Designing a minibinder against a TetR/AcrR family regulator

The target is a TetR/AcrR family transcriptional regulator from Tessaracoccus.

Target sequence: MTRAAPMPPEQRRAAIVDAALDLMEANGPELTTRMVAEAAGVAEGTIFRVFPTLPDLLGATYSEFLSRERLMVSLEAVELGDTLESKTLGCVRGIVDYFSHIHSVLPPPKHESAPSPNAACVRDAHKERFADLRDWVVATISPHTDELTISPENYSHFLKALAMGMAMARPGGLTPEDITRFALDGARRKDLP

Starting binder sequence: MDFKDFVDPKMLKAFSEVLKINNKEFQEDYKVVKPLIKSKELLKIFEEISKQMKSELKKLKKQ

This is the structural model for those sequences.
Amino acid sequence: MTRAAPMPPEQRRAAIVDAALDLMEANGPELTTRMVAEAAGVAEGTIFRVFPTLPDLLGATYSEFLSRERLMVSLEAVELGDTLESKTLGCVRGIVDYFSHIHSVLPPPKHESAPSPNAACVRDAHKERFADLRDWVVATISPHTDELTISPENYSHFLKALAMGMAMARPGGLTPEDITRFALDGARRKDLP
Amino acid sequence: MDFKDFVDPKMLKAFSEVLKINNKEFQEDYKVVKPLIKSKELLKIFEEISKQMKSELKKLKKQ
Repeated sequence: MTRAAPMPPEQRRAAIVDAALDLMEANGPELTTRMVAEAAGVAEGTIFRVFPTLPDLLGATYSEFLSRERLMVSLEAVELGDTLESKTLGCVRGIVDYFSHIHSVLPPPKHESAPSPNAACVRDAHKERFADLRDWVVATISPHTDELTISPENYSHFLKALAMGMAMARPGGLTPEDITRFALDGARRKDLP
Repeated sequence: MDFKDFVDPKMLKAFSEVLKINNKEFQEDYKVVKPLIKSKELLKIFEEISKQMKSELKKLKKQ
């Protein structure tokens, strides 16, 4: 029997969004309120009381997906090691993971299959997450500044451009290890003759 | 290698706002990093990505 005590409204909203996000990551962006209600363990009517329309639910779900907090949790899980090489590899993996996740959850064009999220919210969140990724890379690489021929800021631009190129390559193309080698070949200080 | 082989076609329109940001960030970053890329094969891939992003951005200007 699932006759549950009332949740505070904010906790109920968060639980619904978390369920929707989990479904989106597992099954792709084509969700229904019935699917979300089932995953959240609530009646579908409860979904509508919190999110009057499916676009409202999707908008909140994409906002959570693109939240700074969620990005930081993901980046904290990245294995970095202690060397410039291991930290470069970790940064590349973190950037690629971000692009892969955003590609896997963005909805198809609004036609007959799924509603589109609010485009301005997605744009602004994505722009902010690029800045957060840059700051994370800079912070991660800064202890190794003397091993580089360019600033940590420019190195972050280097890694983002390479990782974006990799994320757009077909499967079986470039690997994070390949990108790491390219970055070091291009930017590692070669002081020792 | 065609740009369409890199990106799921049904995602392109949904990516319109993301593509605007990605294009701006990529072009600015690419200017800084292009002298640092030593592989001719990688340069060709990046030049093609740059061309495709610019092409998609032109289409978005009509929105």

All structures and outcomes described here are predictions from a structural model, plausible but untested by experiment.

1. What happens when the binder takes V18->S in its first helix and L42->F in its second? It ranks about the same, so the starting design remains the incumbent, the best so far. S18 gives up valine's contact with target H126, while the larger F42 keeps target L162 and F182 and adds L174. The binder also shifts, gaining contacts near its N-terminus and losing some along the first helix. Gains and losses may cancel.

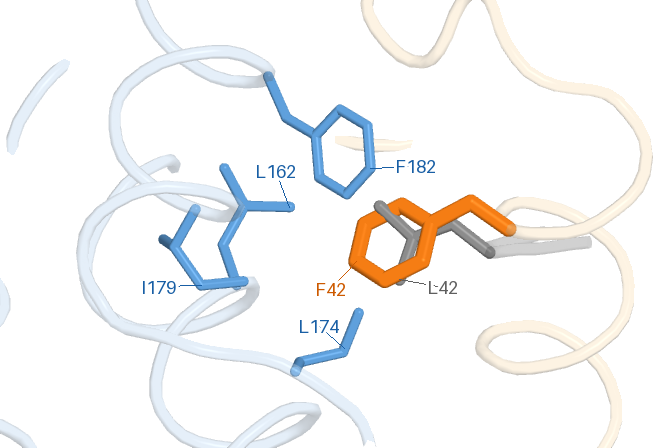
L42->F near target L162, L174 and F182, with the old side chain gray, the new one orange and target residues blue. Each close-up shows one of several predicted models, with close polar atoms joined by dashes; the text counts only contacts that most of the models share.

2. How does V7->I, in the binder's N-terminal loop, fare? Computed binding goes up, and this becomes the incumbent. V7 has no lasting partner, whereas I7 makes a backbone hydrogen bond to target R170. The binder moves, and its F15 leaves target H103. Since valine has the same backbone, the extra methyl group probably acts indirectly, through how the loop settles.

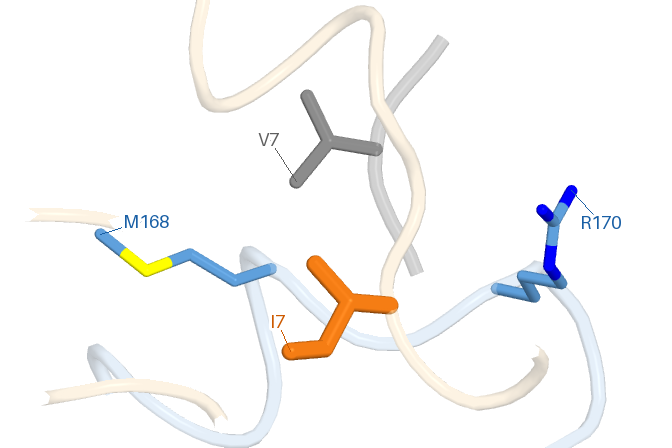
V7->I beside target M168 and R170, with the old binder superimposed on the new pose.

3. What do two methionines, I7->M and L42->M, do? They are predicted to impair binding. In the incumbent, binder I7 hydrogen-bonds to target R170 and binder L42 rests against target F182. The variant cannot be placed reliably, so its contacts are unknown. Methionine's flexibility may make it costlier to hold in place, but neither mutation can be singled out.

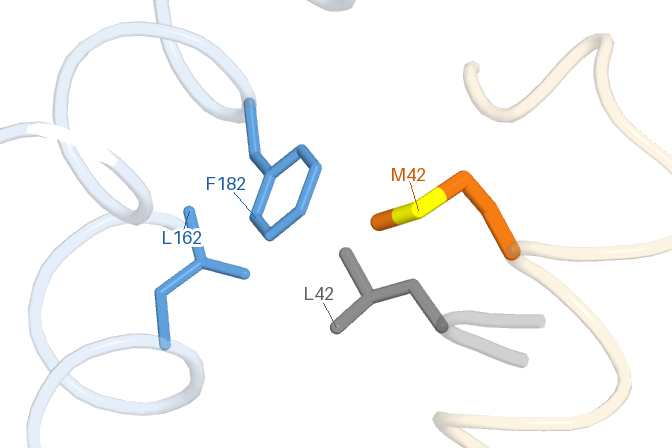
L42->M near target L162 and F182, with the variant overlaid on the earlier pose.

4. What follows from E56->Q, toward the end of the second helix? The design ranks worse. Binder E56 has no persistent contact with the target, yet removing its charge leaves the binder's placement uncertain. The contacts do not explain this result.

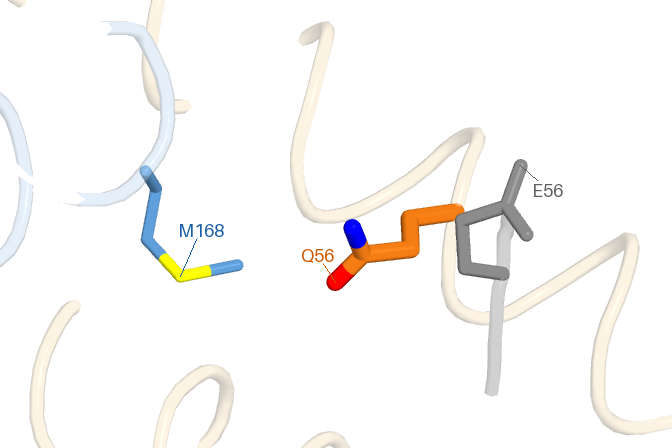
E56->Q with target M168.

5. How does the design respond to F6->D in the N-terminal loop? Computed binding goes down. Binder F6 lies against target A169, G173 and L174, and its backbone hydrogen-bonds to that of target R170. With aspartate, no dependable arrangement emerges. A small charged group is probably a poor substitute for a ring against nonpolar surface.

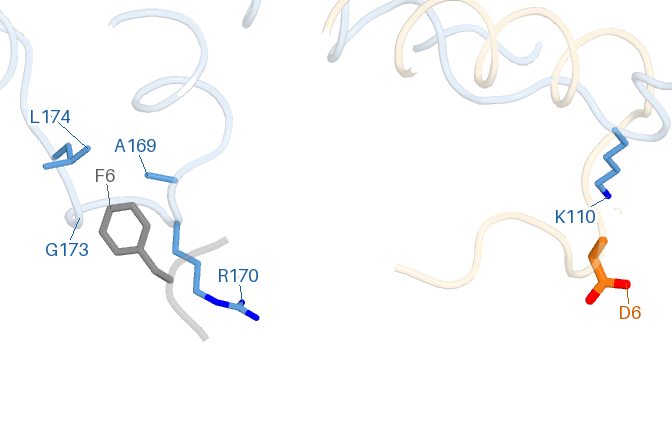
F6->D near target A169, R170, G173 and L174, with the variant overlaid on the earlier pose.

6. What comes of M11->F, A14->V and F26->N, all in the first helix? The variant ranks far worse. In the incumbent, M11 sits against target H103, A167 and M168, A14 grazes target H103 and P108, and F26 covers target A161 and M164. The model cannot settle the variant on the target. Crowding at 11 or 14 and lost hydrophobic contact at 26 are possible causes that this trial cannot separate.

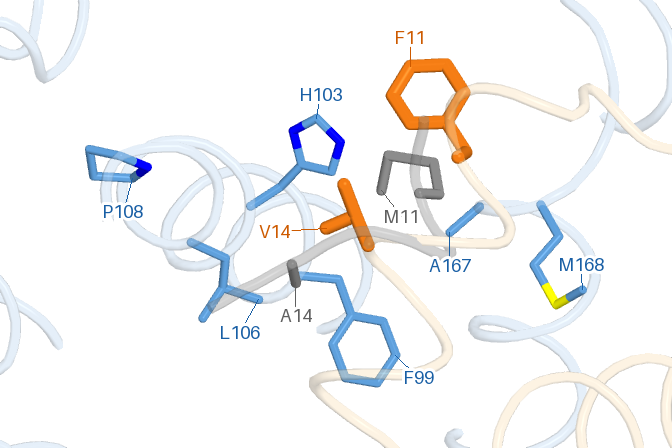
M11->F and A14->V among target H103, P108, A167 and M168.

7. What about N22->F in the first helix, with I37->T in the loop between the helices? The pair is predicted to improve binding, and both are carried forward. Binder N22 hydrogen-bonds to target H103 and H126 and touches M164; F22 instead nestles among target F99, I102, H126 and F130. Binder residue 37 only brushes target F158, before and after. Filling a largely aromatic pocket with a ring is the likelier explanation, though the two mutations are not tested apart.

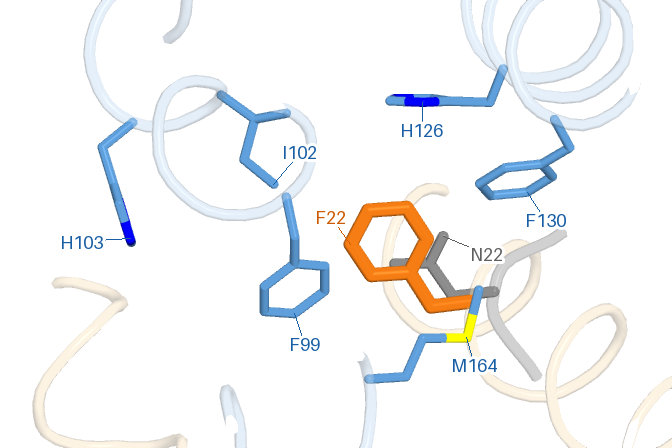
N22->F among target F99, I102, H103, H126 and F130.

8. Where does F22->K, on its own, leave the design? Computed binding falls sharply. The ring that meets target F99, I102, H126 and F130 is gone, and the binder has no well-defined position. This pocket accommodates neutral asparagine as well as phenylalanine, so the likely trouble is burying lysine's charge on top of losing the aromatic packing.

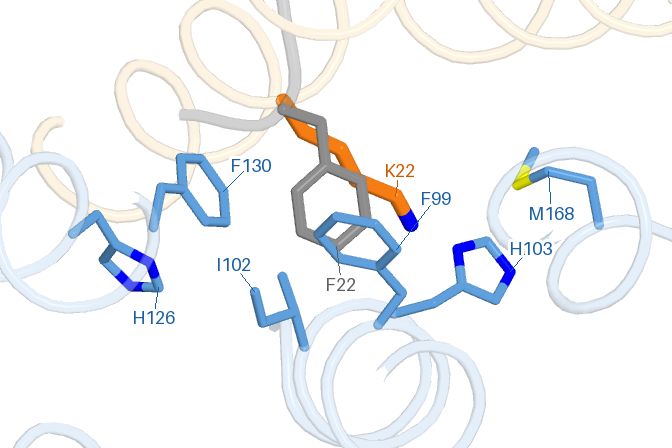
F22->K with target F99, I102, H126 and F130.

9. What is the effect of I21->S, next door in the first helix? It ranks far worse than the incumbent. Binder I21 spans target V122, R123, H126 and F130, while serine only just reaches R123. The binder shifts, and its L36 gains a contact with target F158 as its F46 loses one. Serine seems too small and polar to cover this stretch of target helix.

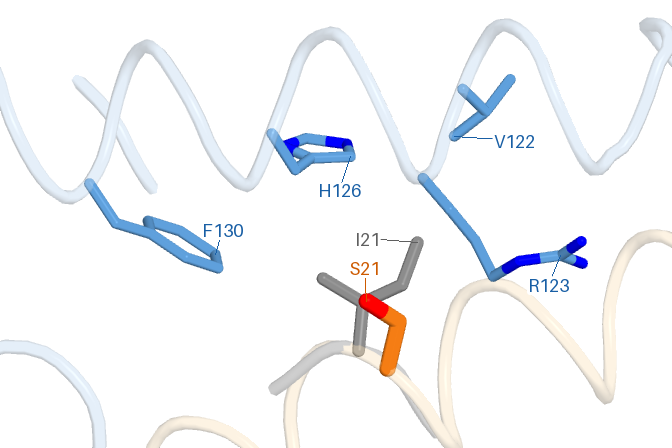
I21->S facing target V122, R123, H126 and F130.

10. How do L36->A, L42->M and I45->V, on either side of the connecting loop, perform together? They are predicted to impair binding severely. The incumbent sets L36 against target I150 and N154, L42 against target F158 and F182, and I45 against target F182. No trustworthy structure shows what replaces these contacts. Two of the mutations shorten nonpolar side chains, which may thin the packing, but individual shares are unknown.

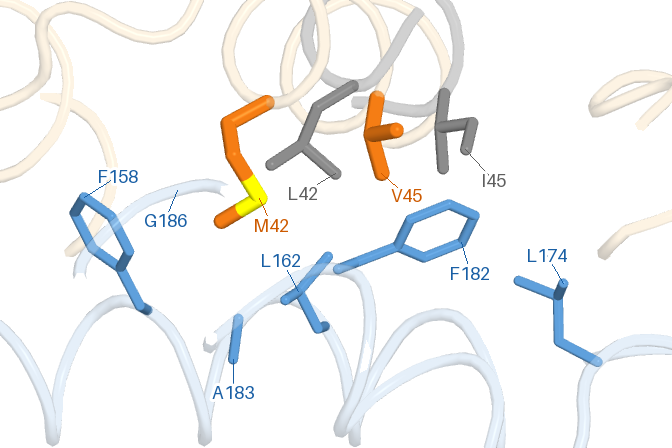
L42->M and I45->V near target F158, L162, L174 and F182.

11. What happens with the loop mutations D5->E and T37->D, plus L42->I? Computed binding drops a long way. Beforehand, binder D5 has no stable partner, T37 skims target F158, and binder L42 meets target F158 and F182. Afterward, the binder's position is unresolved. A charge near the target's aromatic rings, or altered branching at 42, could be responsible.

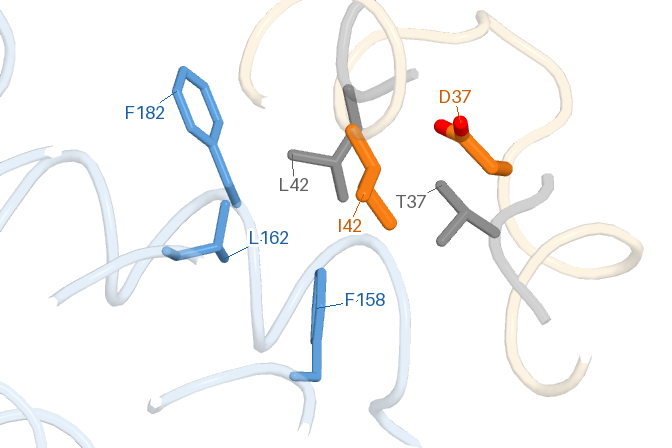
L42->I and T37->D near target F158, L162 and F182.

12. How does the first helix take E25->L and D29->E? The design ranks far worse. Binder E25 and D29 both form salt bridges with target K160; E25 also lies along target F130 and M164, and D29 hydrogen-bonds to target H157. The variant yields no reliable complex. Leucine cannot form a salt bridge, and glutamate carries its charge farther out than aspartate, so together they plausibly disrupt this polar network.

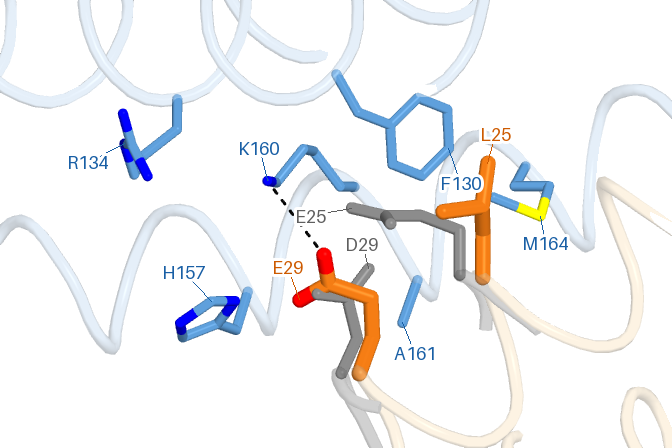
D29->E and E25->L with target F130, H157, K160 and M164.

13. What does the charge reversal E47->K in the second helix bring? Computed binding rises, making this the incumbent. Neither side chain holds a contact with the target, so there is no direct explanation. The binder does reposition: its A14 and V18 reach target P107 and its F15 meets target H103, while its E17 and D29 stop packing against target A119 and H157, respectively. The benefit is presumably indirect.

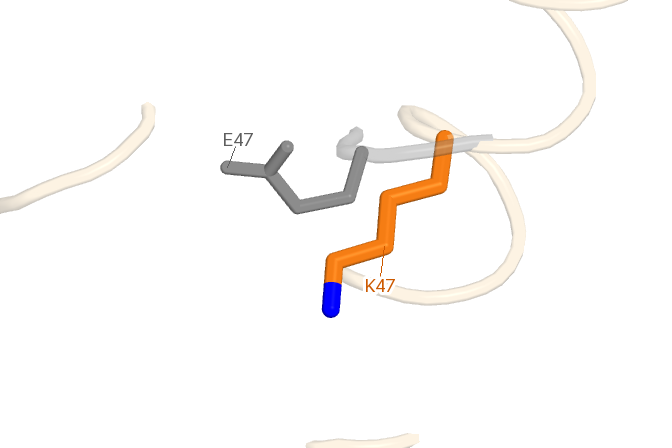
E47->K, with no target residue near enough to be drawn.

14. What results from V32->I and V33->I in the first helix, with F46->L in the second? The variant ranks better, and all three are kept. Like the valines, both isoleucines touch target H157, with residue 33 also on target F158. Binder L46 retains target L162 but gives up F158 and A161. Elsewhere, binder T37 gains a hydrogen bond to the backbone of target G186, binder D29 trades packing on target A161 for H157, and binder I21 loses target H126. Redistributing bulk may seat the helices better, though no single mutation can be credited.

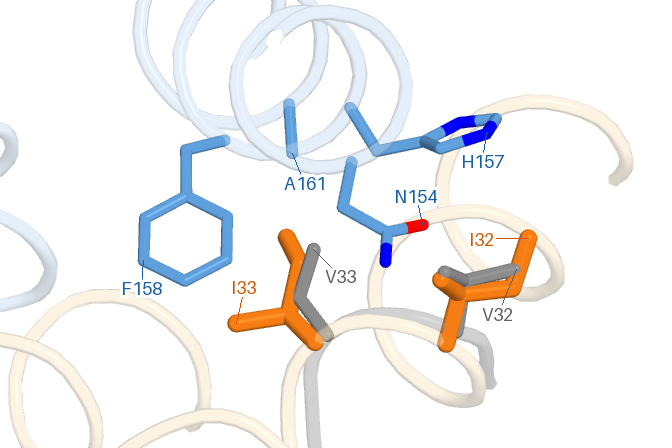
V33->I and V32->I beside target N154, H157, F158 and A161.

15. How do F15->W, V18->L and I21->E play out along the first helix? They are predicted to impair binding. Binder F15 and V18 both contact target I102 and P107; their larger replacements lose those partners and meet target L106, with W15 still on target H103. Binder E21 keeps target R123 but exchanges F130 for K127. Losing F130 echoes the serine result and suggests that position 21 needs nonpolar bulk, although the other mutations may contribute.

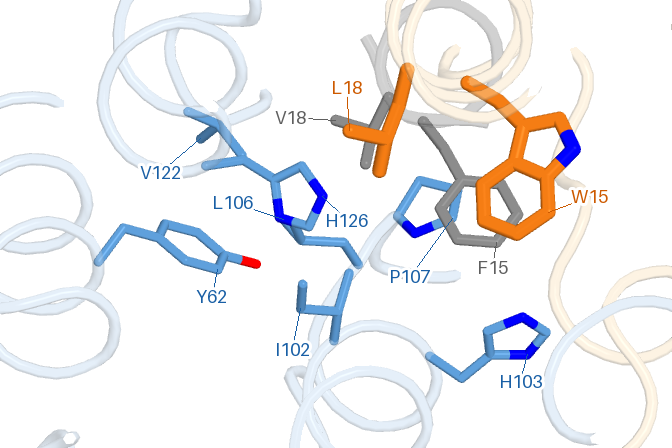
F15->W and V18->L near target I102, H103, L106 and P107.

16. What about the nonpolar swaps I7->M, F26->L and L46->I? Computed binding goes down. Binder residue 7 now lacks a steady partner in either form, residue 26 stays on target A161 and M164, and residue 46 stays on target L162. These unchanged partners do not explain the decline. It may reflect changes farther off, where binder M11 loses target L106 and binder F15 and V18 lose target I102, despite new contacts for binder D29 and L36.

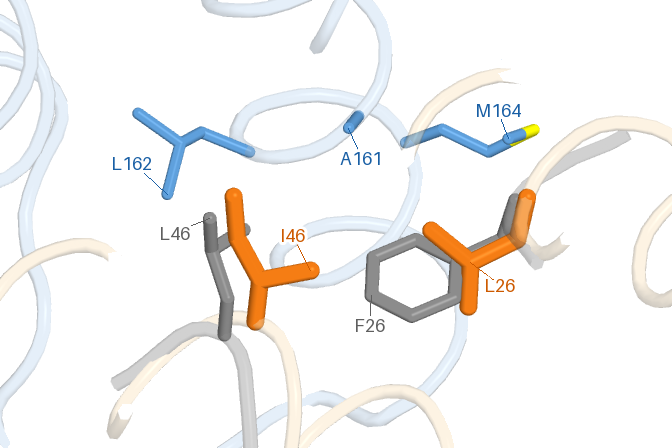
F26->L and L46->I with target A161, L162 and M164.

17. What do the larger aromatics F6->W and L42->Y do? The design ranks far worse. Binder F6, which by now rests on target L54, gives way to a tryptophan that merely grazes target P29, E30 and P109. Binder Y42 keeps target F158, L162 and F182, adds A183 and hydrogen-bonds to the F158 backbone. However, binder E41 loses its salt bridge to target R181, and binder I45 loses target P171 and L174. Tyrosine may gain its contacts at its neighbors' expense, but the loss at position 6 could matter as much.

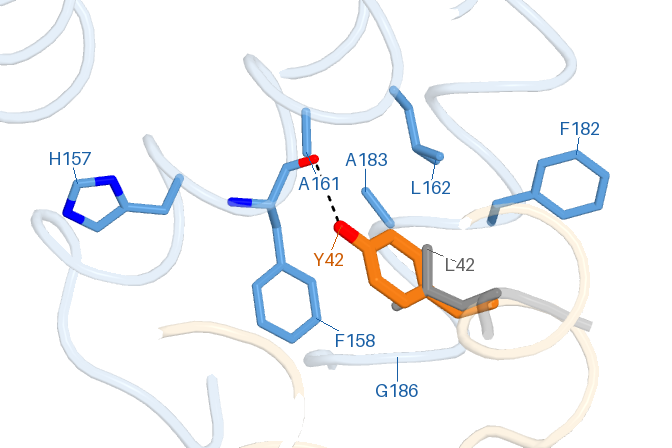
L42->Y among target F158, L162, F182 and A183.

The best design overall comes from trial 14 and carries V7->I, N22->F, V32->I, V33->I, I37->T, F46->L and E47->K. It ranks far better than the start, and its interface is predicted with confidence.

Final binder sequence: MDFKDFIDPKMLKAFSEVLKIFNKEFQEDYKIIKPLTKSKELLKILKEISKQMKSELKKLKKQ

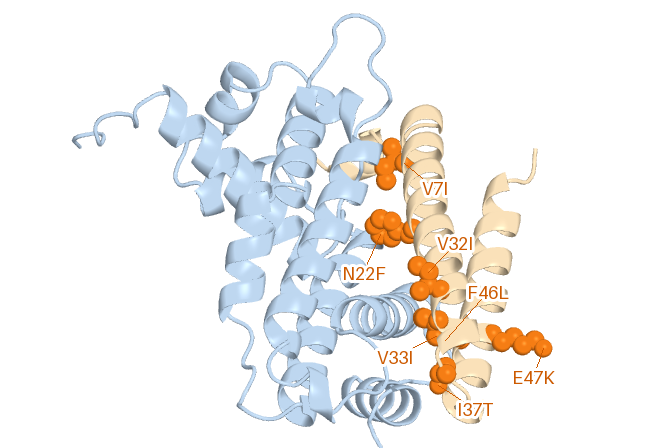
The final complex, with the target pale blue, the binder pale orange and side chains that differ from the start as orange spheres.

What, then, does this target want from a binder? The predictions favor a hydrophobic face on the first helix. Its best-supported features are an aromatic ring at 22, among target F99, I102, H126 and F130, and a bulky nonpolar residue at 21, against target R123 and F130. Evidence from combined mutations also favors keeping binder M11, F15, V18 and F26, along with the acidic pair E25 and D29 facing target K160.

Around target H157, F158, L162 and F182, the predictions favor medium-sized aliphatic side chains: isoleucine at binder positions 32, 33 and 45 and leucine at 36, 42 and 46, with threonine at 37 to reach the target's backbone. In the N-terminal loop they favor F6 and I7, and away from the contact surface, K47 and E56.

They disfavor aspartate at 6, serine at 21 and lysine at 22, each tested alone. Less certainly, they disfavor trimming 36 and 45, tryptophan at 6 or 15, and tyrosine at 42, where extra local contacts come with losses nearby.